# Reading a nanobody interface through its mutations

The starting design is a nanobody (VHH) that sits against a largely helical surface of a W2 domain-containing protein from Acrobeloides nanus. All structures and binding outcomes here are computed predictions, and none has been measured.

Target sequence: MDNVAKNVFASFLALPPVEKGLSGFKKLCKEWTLIWTNYYKPPQSQTQMLHAIEERAAEISSFQKIVPNIIHFLFNDVDVLNEDVILDWYDNLPEDSPLKELVKPVIEWLREDSDDEDSDEEDSDKEN

Starting nanobody: EVQLVESGGGLVQAGESLRLSCAASGSIAGFDLMGWYRQPPGKQREGVAAIIPDGLEFYAESVKGRFAISKANAKNTVYLQMNSLRPEDTAVYYCKVTIGDVRYWGQGTQVTVSS

Predicted structure:
Amino acid sequence: MDNVAKNVFASFLALPPVEKGLSGFKKLCKEWTLIWTNYYKPPQSQTQMLHAIEERAAEISSFQKIVPNIIHFLFNDVDVLNEDVILDWYDNLPEDSPLKELVKPVIEWLREDSDDEDSDEEDSDKEN
Amino acid sequence: EVQLVESGGGLVQAGESLRLSCAASGSIAGFDLMGWYRQPPGKQREGVAAIIPDGLEFYAESVKGRFAISKANAKNTVYLQMNSLRPEDTAVYYCKVTIGDVRYWGQGTQVTVSS
Repeated sequence: MDNVAKNVFASFLALPPVEKGLSGFKKLCKEWTLIWTNYYKPPQSQTQMLHAIEERAAEISSFQKIVPNIIHFLFNDVDVLNEDVILDWYDNLPEDSPLKELVKPVIEWLREDSDDEDSDEEDSDKEN
Repeated sequence: EVQLVESGGGLVQAGESLRLSCAASGSIAGFDLMGWYRQPPGKQREGVAAIIPDGLEFYAESVKGRFAISKANAKNTVYLQMNSLRPEDTAVYYCKVTIGDVRYWGQGTQVTVSS
């Protein structure tokens, strides 16, 4: 199994400036822009980045609390995480994950307009 | 139950500013998202700006640096300051507030930017 992107990001999250908190994360994350540009464009690499975040959040509660800020920064400022990838990852989170509620406000921004226009159409194929 | 009423829309020239207000009939202190959305003529509704817990702000790329979202909890009001307006900002602007699983929408206010 190819877990290189996950292992690289997990190692990044363990670096001392990132361990100090959100400010250290943001500063160091911007210094690594070429790594994000060269290695994280594929959706699978972005999913592995999110898996690394998920695993660290399960182990460290102070990191868990800032996950919404981490995802916001990676999406909004660094532009390494695509909307489609974040939405797919969220939909596949375990139902009992604490991230489900913590990240929900970010998800509300990312997909809200589509939900308002949806109607019940699952049986539309049965019309002649 | 929360009701939302937008105001502050109108006709302006390109380069001018408008400030939209969204007054809520109930408390919005427990919100999960407060935001502004717009529907340009002939297009689907799109997100403009939102604020979520911890004060995180989202903006559409087309409005970054020009628009600013804010809230006044004591007045149950969310604002959108729109600067350097362009003709492509022309749309009906909607306020939205999400509390828990319930989404509240306003009726919309028209913003028209002439060149």

Numbering runs sequentially along each chain rather than following an antibody scheme.

From the nanobody's CDR2, Ala50, Ile52, Pro53, Leu56 and Phe58 cover a target patch that includes Asn69, His72, Pro105, Val106 and Trp109. Leu33 in CDR1 rests on target Glu108 and Trp109, and framework Tyr37 on Glu112. In CDR3, Lys96 and Arg103 form salt bridges with target Glu108, and Asp101 with Lys104.

Each variant is built on, and compared with, the best design so far. Mutations are always in the nanobody.

## p.Ile52Trp

Ile52 in CDR2 lies against target Pro105 and Val106. Does predicted binding rise after p.Ile52Trp?

Result: No, it falls sharply, and the mutation is dropped. The variant has no reliable placement on the target, probably because the large indole ring does not fit here.

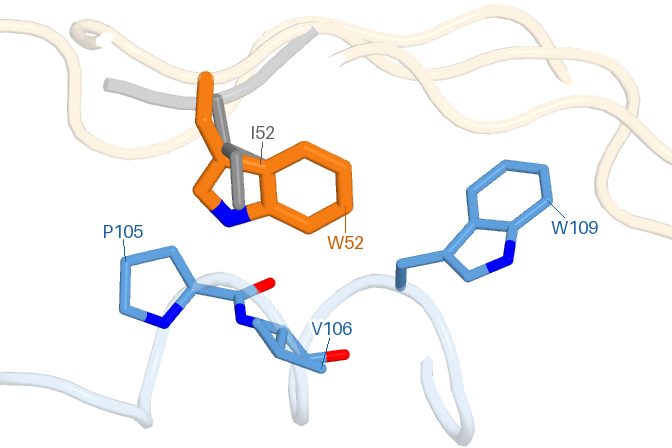
p.Ile52Trp laid onto the earlier design's pose near target Pro105, Val106 and Trp109, with the old side chain gray, the new one orange and target residues blue. The close-ups each come from a single predicted structure, whose polar contacts are dashed; the text counts only contacts that most of the models share.

## p.Leu56Phe

Leu56 in CDR2 rests on target Asn69 and His72. What is p.Leu56Phe likely to do to binding?

Result: It is predicted to diminish it greatly, so leucine stays. No convincing complex emerges. Phenylalanine is also hydrophobic, but its rigid ring may not fit where a branched chain does.

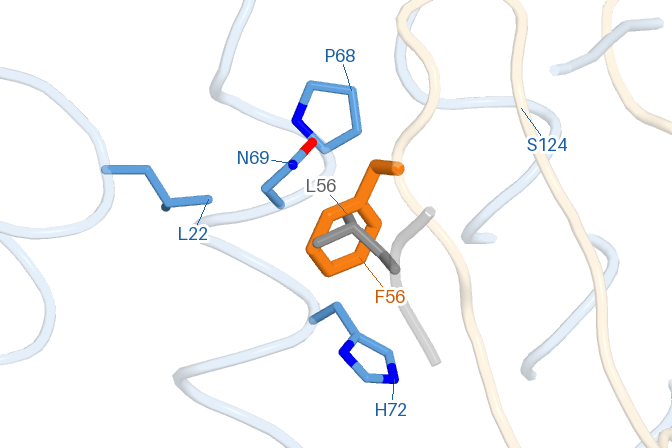
p.Leu56Phe with target Pro68, Asn69 and His72.

## p.Ile52Ala

Ile52 still touches target Pro105 and Val106. Is p.Ile52Ala predicted to be affinity-enhancing, affinity-reducing or affinity-neutral?

Result: Affinity-enhancing in the model, and it is carried forward. Ala52 touches only Pro105, which Phe58 now reaches too. Nanobody Asp32 gains a salt bridge to target Lys104, though it also nears the like-charged Glu101. Pro53 leaves target Pro105, Phe58 leaves Phe75, and Lys96 loses its bridge to Glu108. Given the tryptophan result, space seems tight, and a small side chain may let the loop settle better.

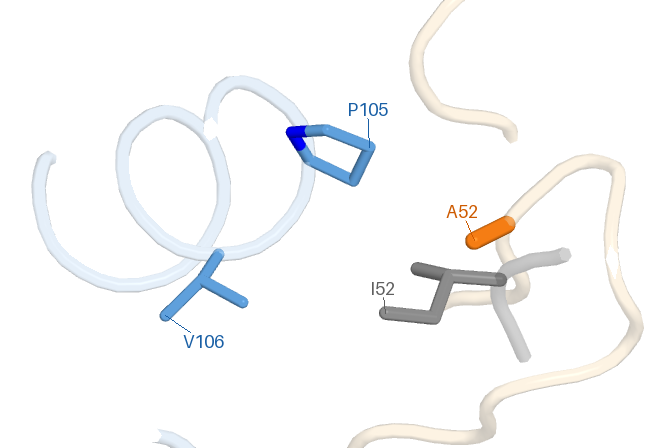
p.Ile52Ala with target Pro105 and Val106.

## p.Arg103Thr

Arg103 in CDR3 makes a salt bridge with target Glu108. Is the p.Arg103Thr variant expected to retain, exceed or fall short of the binding of the best design so far?

Result: It falls far short in the prediction and is set aside. Its position on the target becomes uncertain. Short, neutral threonine probably cannot replace a long cationic side chain on this acidic surface.

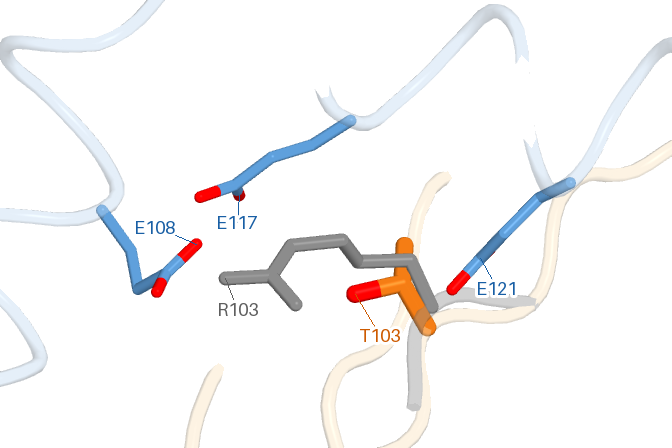
p.Arg103Thr laid onto the earlier design's pose, with target Glu108, Glu117 and Glu121.

## p.Tyr59Pro

Tyr59 in CDR2 only grazes target Asn76 and Trp109. True or false: does p.Tyr59Pro leave predicted binding almost unchanged?

Result: False; it deteriorates severely, and tyrosine is kept. No dependable pose remains. Such light contacts hardly explain this, but proline restricts the backbone and lacks an amide hydrogen, so it may distort the strand carrying Phe58.

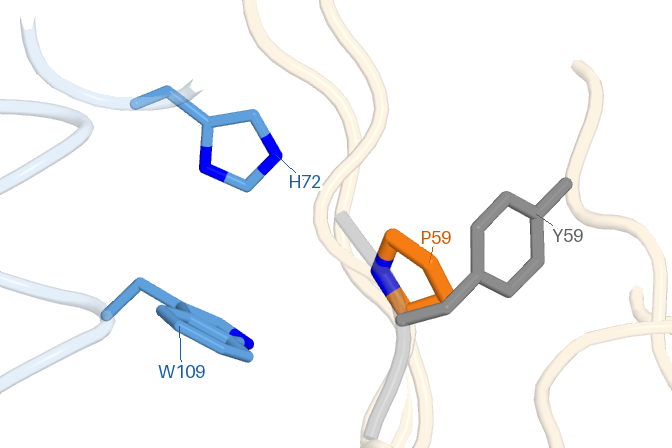
p.Tyr59Pro with target His72 and Trp109.

## p.Tyr104Val

Tyr104 in CDR3 has no consistent contact with the target. Is p.Tyr104Val a predicted gain-of-affinity substitution?

Result: No, modelled affinity is about the same, and the mutation is not adopted. Valine does not engage the target either, so the position appears to contribute little.

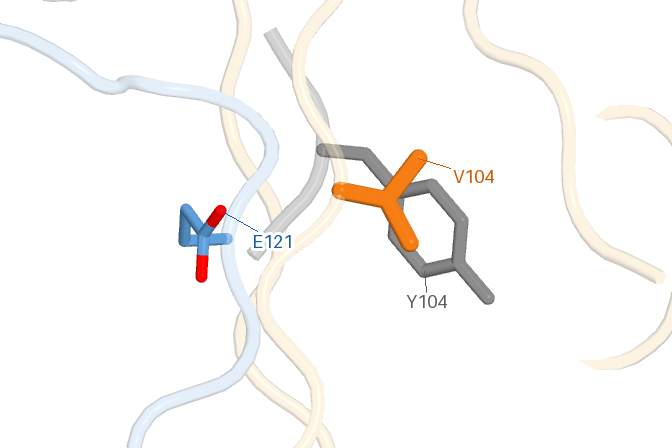
p.Tyr104Val with target Glu121.

## p.Phe58Trp

Phe58 in CDR2 nestles against target His72, Pro105, Val106 and Trp109. Does computed binding rise after p.Phe58Trp?

Result: No, it drops steeply, and the variant is discarded. The nanobody cannot be placed with confidence. Tryptophan is still aromatic, so its larger size is the likely problem.

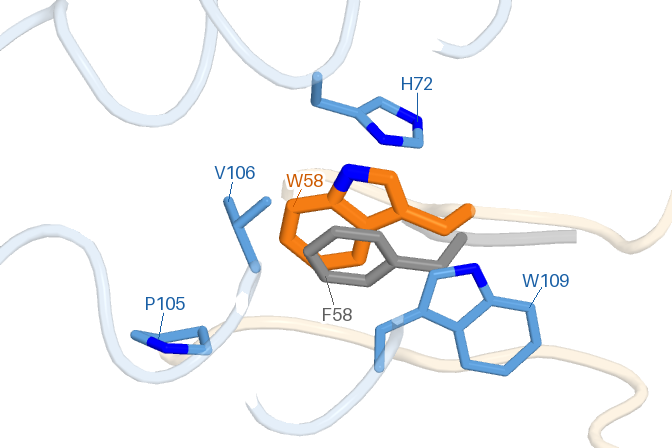
p.Phe58Trp laid onto the earlier design's pose, with target His72, Pro105, Val106 and Trp109.

## p.Leu56Asp

In the best design so far, Leu56 contacts target Pro68, Asn69 and His72. What is p.Leu56Asp likely to do to binding?

Result: It is expected to diminish it, and leucine again stays. The pose shifts, and Asp56 hydrogen-bonds to Asn69 and His72. These bonds apparently do not repay the lost packing and the cost of stripping water from a charge. Together with the phenylalanine result, this suggests that both shape and nonpolar character matter.

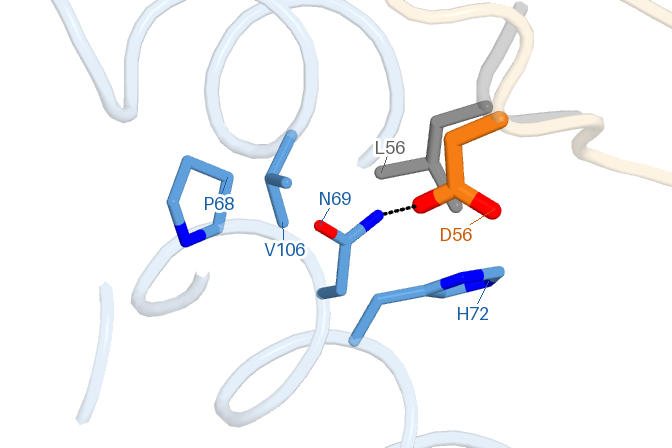
p.Leu56Asp with target Pro68, Asn69, His72 and Val106.

## p.Arg103Tyr

Arg103 remains paired with target Glu108. Is p.Arg103Tyr predicted to enhance affinity, reduce it or leave it alone?

Result: It reduces predicted affinity greatly and is not kept. The model finds no trustworthy arrangement. Tyrosine reaches farther than threonine, but neither is positive, which points to charge as the missing feature.

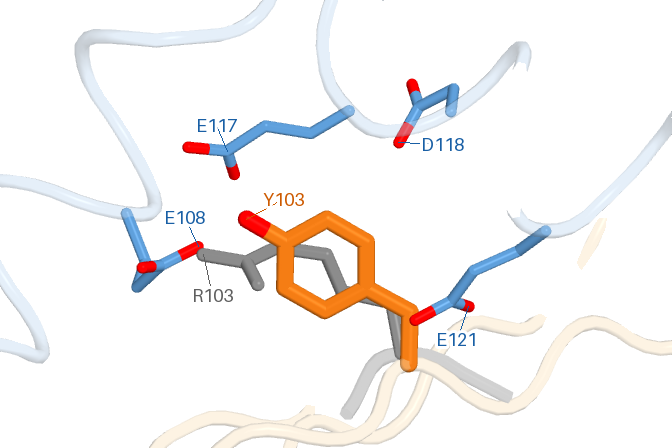
p.Arg103Tyr laid onto the earlier design's pose, with target Glu108, Glu117, Asp118 and Glu121.

## p.Glu57Asn

Glu57 in CDR2 hydrogen-bonds through its backbone to target His72. Does the p.Glu57Asn variant retain, exceed or fall short of the modelled binding of the best design so far?

Result: It roughly retains it in the model, so glutamate remains. Asn57 only brushes His72. Since the earlier bond used the backbone, the side chain probably matters little.

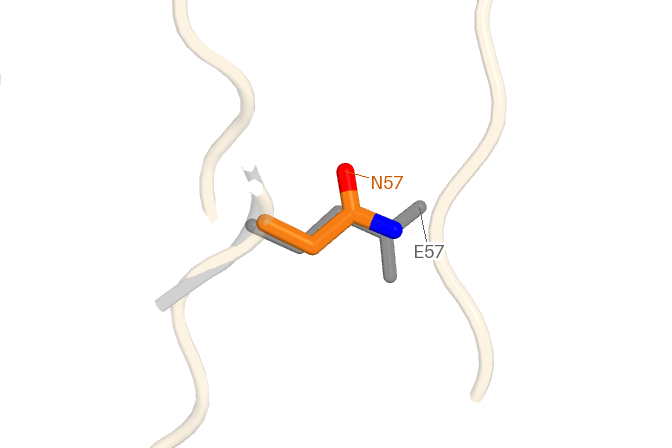
p.Glu57Asn, with no target residue near enough to be drawn.

## p.Asp54Glu

Asp54 in CDR2 makes only glancing contact with target Asn69. True or false: does p.Asp54Glu change predicted binding very little?

Result: False; predicted binding improves, and the mutation joins p.Ile52Ala. Glu54 keeps the negative charge but makes no lasting contact with the target, so the contacts do not explain the gain.

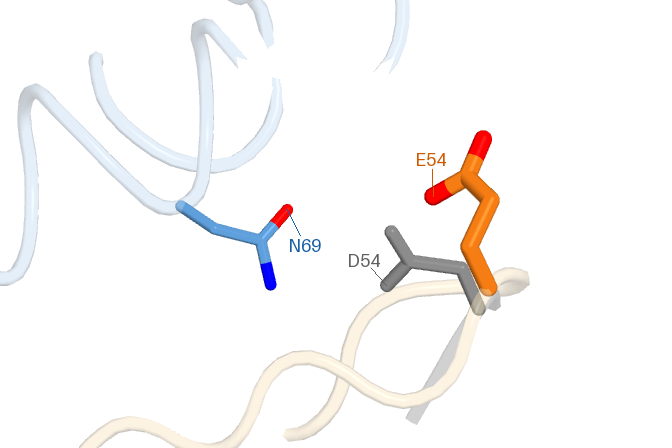
p.Asp54Glu with target Asn69.

## p.Phe58Asn

Phe58 still sits among target His72, Pro105, Val106 and Trp109. Is p.Phe58Asn a gain-of-affinity substitution in the model?

Result: No, predicted affinity is much lower, and the mutation is dropped. No well-defined complex is found. A small polar amide probably leaves this largely nonpolar site unfilled.

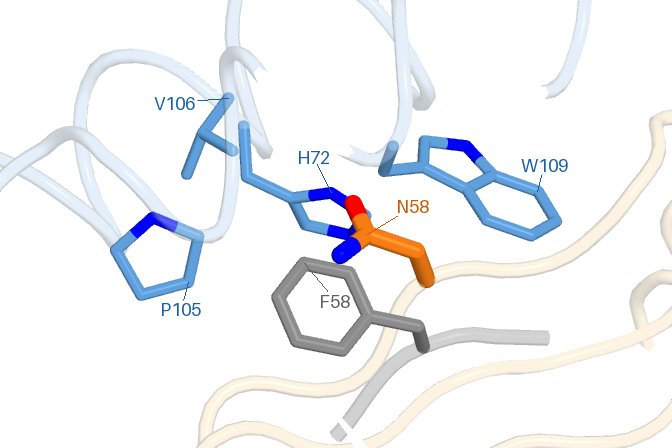
p.Phe58Asn with target His72, Pro105, Val106 and Trp109.

## p.Asp32Thr

Asp32 in CDR1 lies against target Lys104 and forms a salt bridge with it. Does predicted binding rise after p.Asp32Thr?

Result: Yes, it rises, and the mutation is carried forward. The pose adjusts, and Thr32 gives up the salt bridge while resting on Lys104 and Pro105. Nanobody Lys96 regains its bridge to target Glu108, and Thr98 hydrogen-bonds to the same glutamate. A neutral residue may suit this spot because acidic target residues flank Lys104.

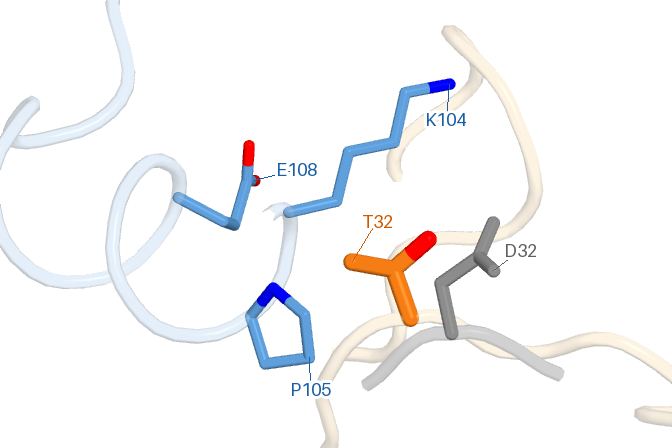
p.Asp32Thr with target Lys104, Pro105 and Glu108.

## p.Phe58Leu

The ring of Phe58 continues to contact target His72, Pro105, Val106 and Trp109. What is p.Phe58Leu likely to do to binding?

Result: It is predicted to weaken it greatly, so phenylalanine stays. In a shifted pose, Leu58 keeps His72 and Trp109 but loses Pro105 and Val106. A salt bridge from nanobody Asp101 to target Lys104 does not compensate. Larger, polar and aliphatic replacements all fare badly, suggesting a site closely matched to a phenyl ring.

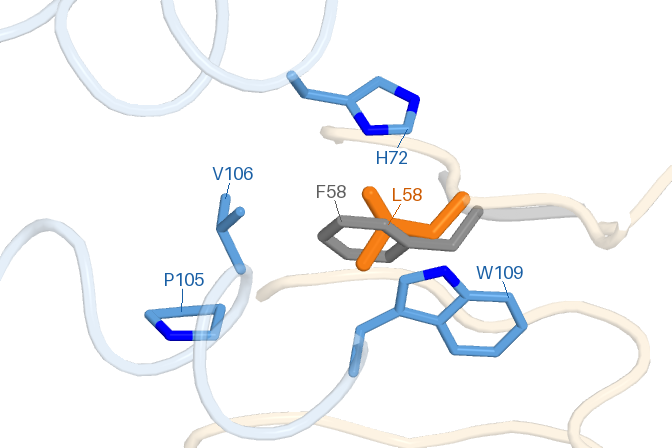
p.Phe58Leu with target His72, Pro105, Val106 and Trp109.

## p.Thr98Asn

Thr98 in CDR3 rests on target Glu108 and hydrogen-bonds to it. Is p.Thr98Asn expected to be affinity-enhancing, affinity-reducing or affinity-neutral?

Result: Affinity-enhancing in the prediction, and it is kept. Asn98 holds on to Glu108 and also hydrogen-bonds to Glu112, plausibly because its amide can donate to both carboxylates. As the pose shifts, Arg103 adds a salt bridge to target Glu112, Thr32 hydrogen-bonds to Glu108, and framework Gly47 bonds backbone to backbone with Asp113. Thr32 loses Pro105, and Lys96 loses its bridge to Glu108.

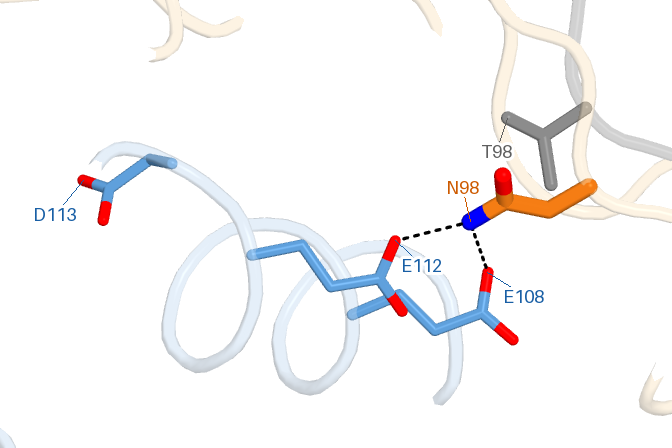
p.Thr98Asn with target Glu108, Glu112 and Asp113.

## The final design

The best design overall is p.Asp32Thr/p.Ile52Ala/p.Asp54Glu/p.Thr98Asn. It is predicted to bind far better than the starting design, with a confidently modelled interface.

Final nanobody: EVQLVESGGGLVQAGESLRLSCAASGSIAGFTLMGWYRQPPGKQREGVAAIAPEGLEFYAESVKGRFAISKANAKNTVYLQMNSLRPEDTAVYYCKVNIGDVRYWGQGTQVTVSS

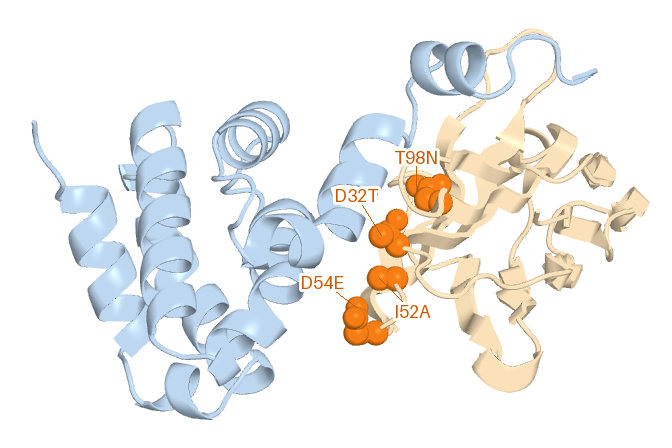
The whole final complex, with the target pale blue, the nanobody pale orange and the side chains that differ from the start as orange spheres.

## What this target wants from a binder

The predictions favor closely fitted nonpolar side chains over the target's Pro68, His72, Pro105, Val106 and Trp109. The nanobody supplies phenylalanine at 58, leucine at 56 and a small alanine at 52, supported by Leu33 and Ala50.

Along the target's acidic stretch, they favor positive charges and hydrogen-bond donors. Nanobody Arg103 and Asn98 engage Glu108 and Glu112, Lys96 pairs with Glu112, and neutral Thr32 bonds to Glu108. Framework Gly47 and Gln44 extend the interface to target Asp113 and Asp116. Glutamate is preferred at nanobody position 54 for unclear reasons, while 57 and 104 tolerate the replacements tried.

The predictions argue against extra bulk at 52, 56 or 58, a smaller side chain at 58, aspartate at 56, proline at 59 and loss of the positive charge at 103.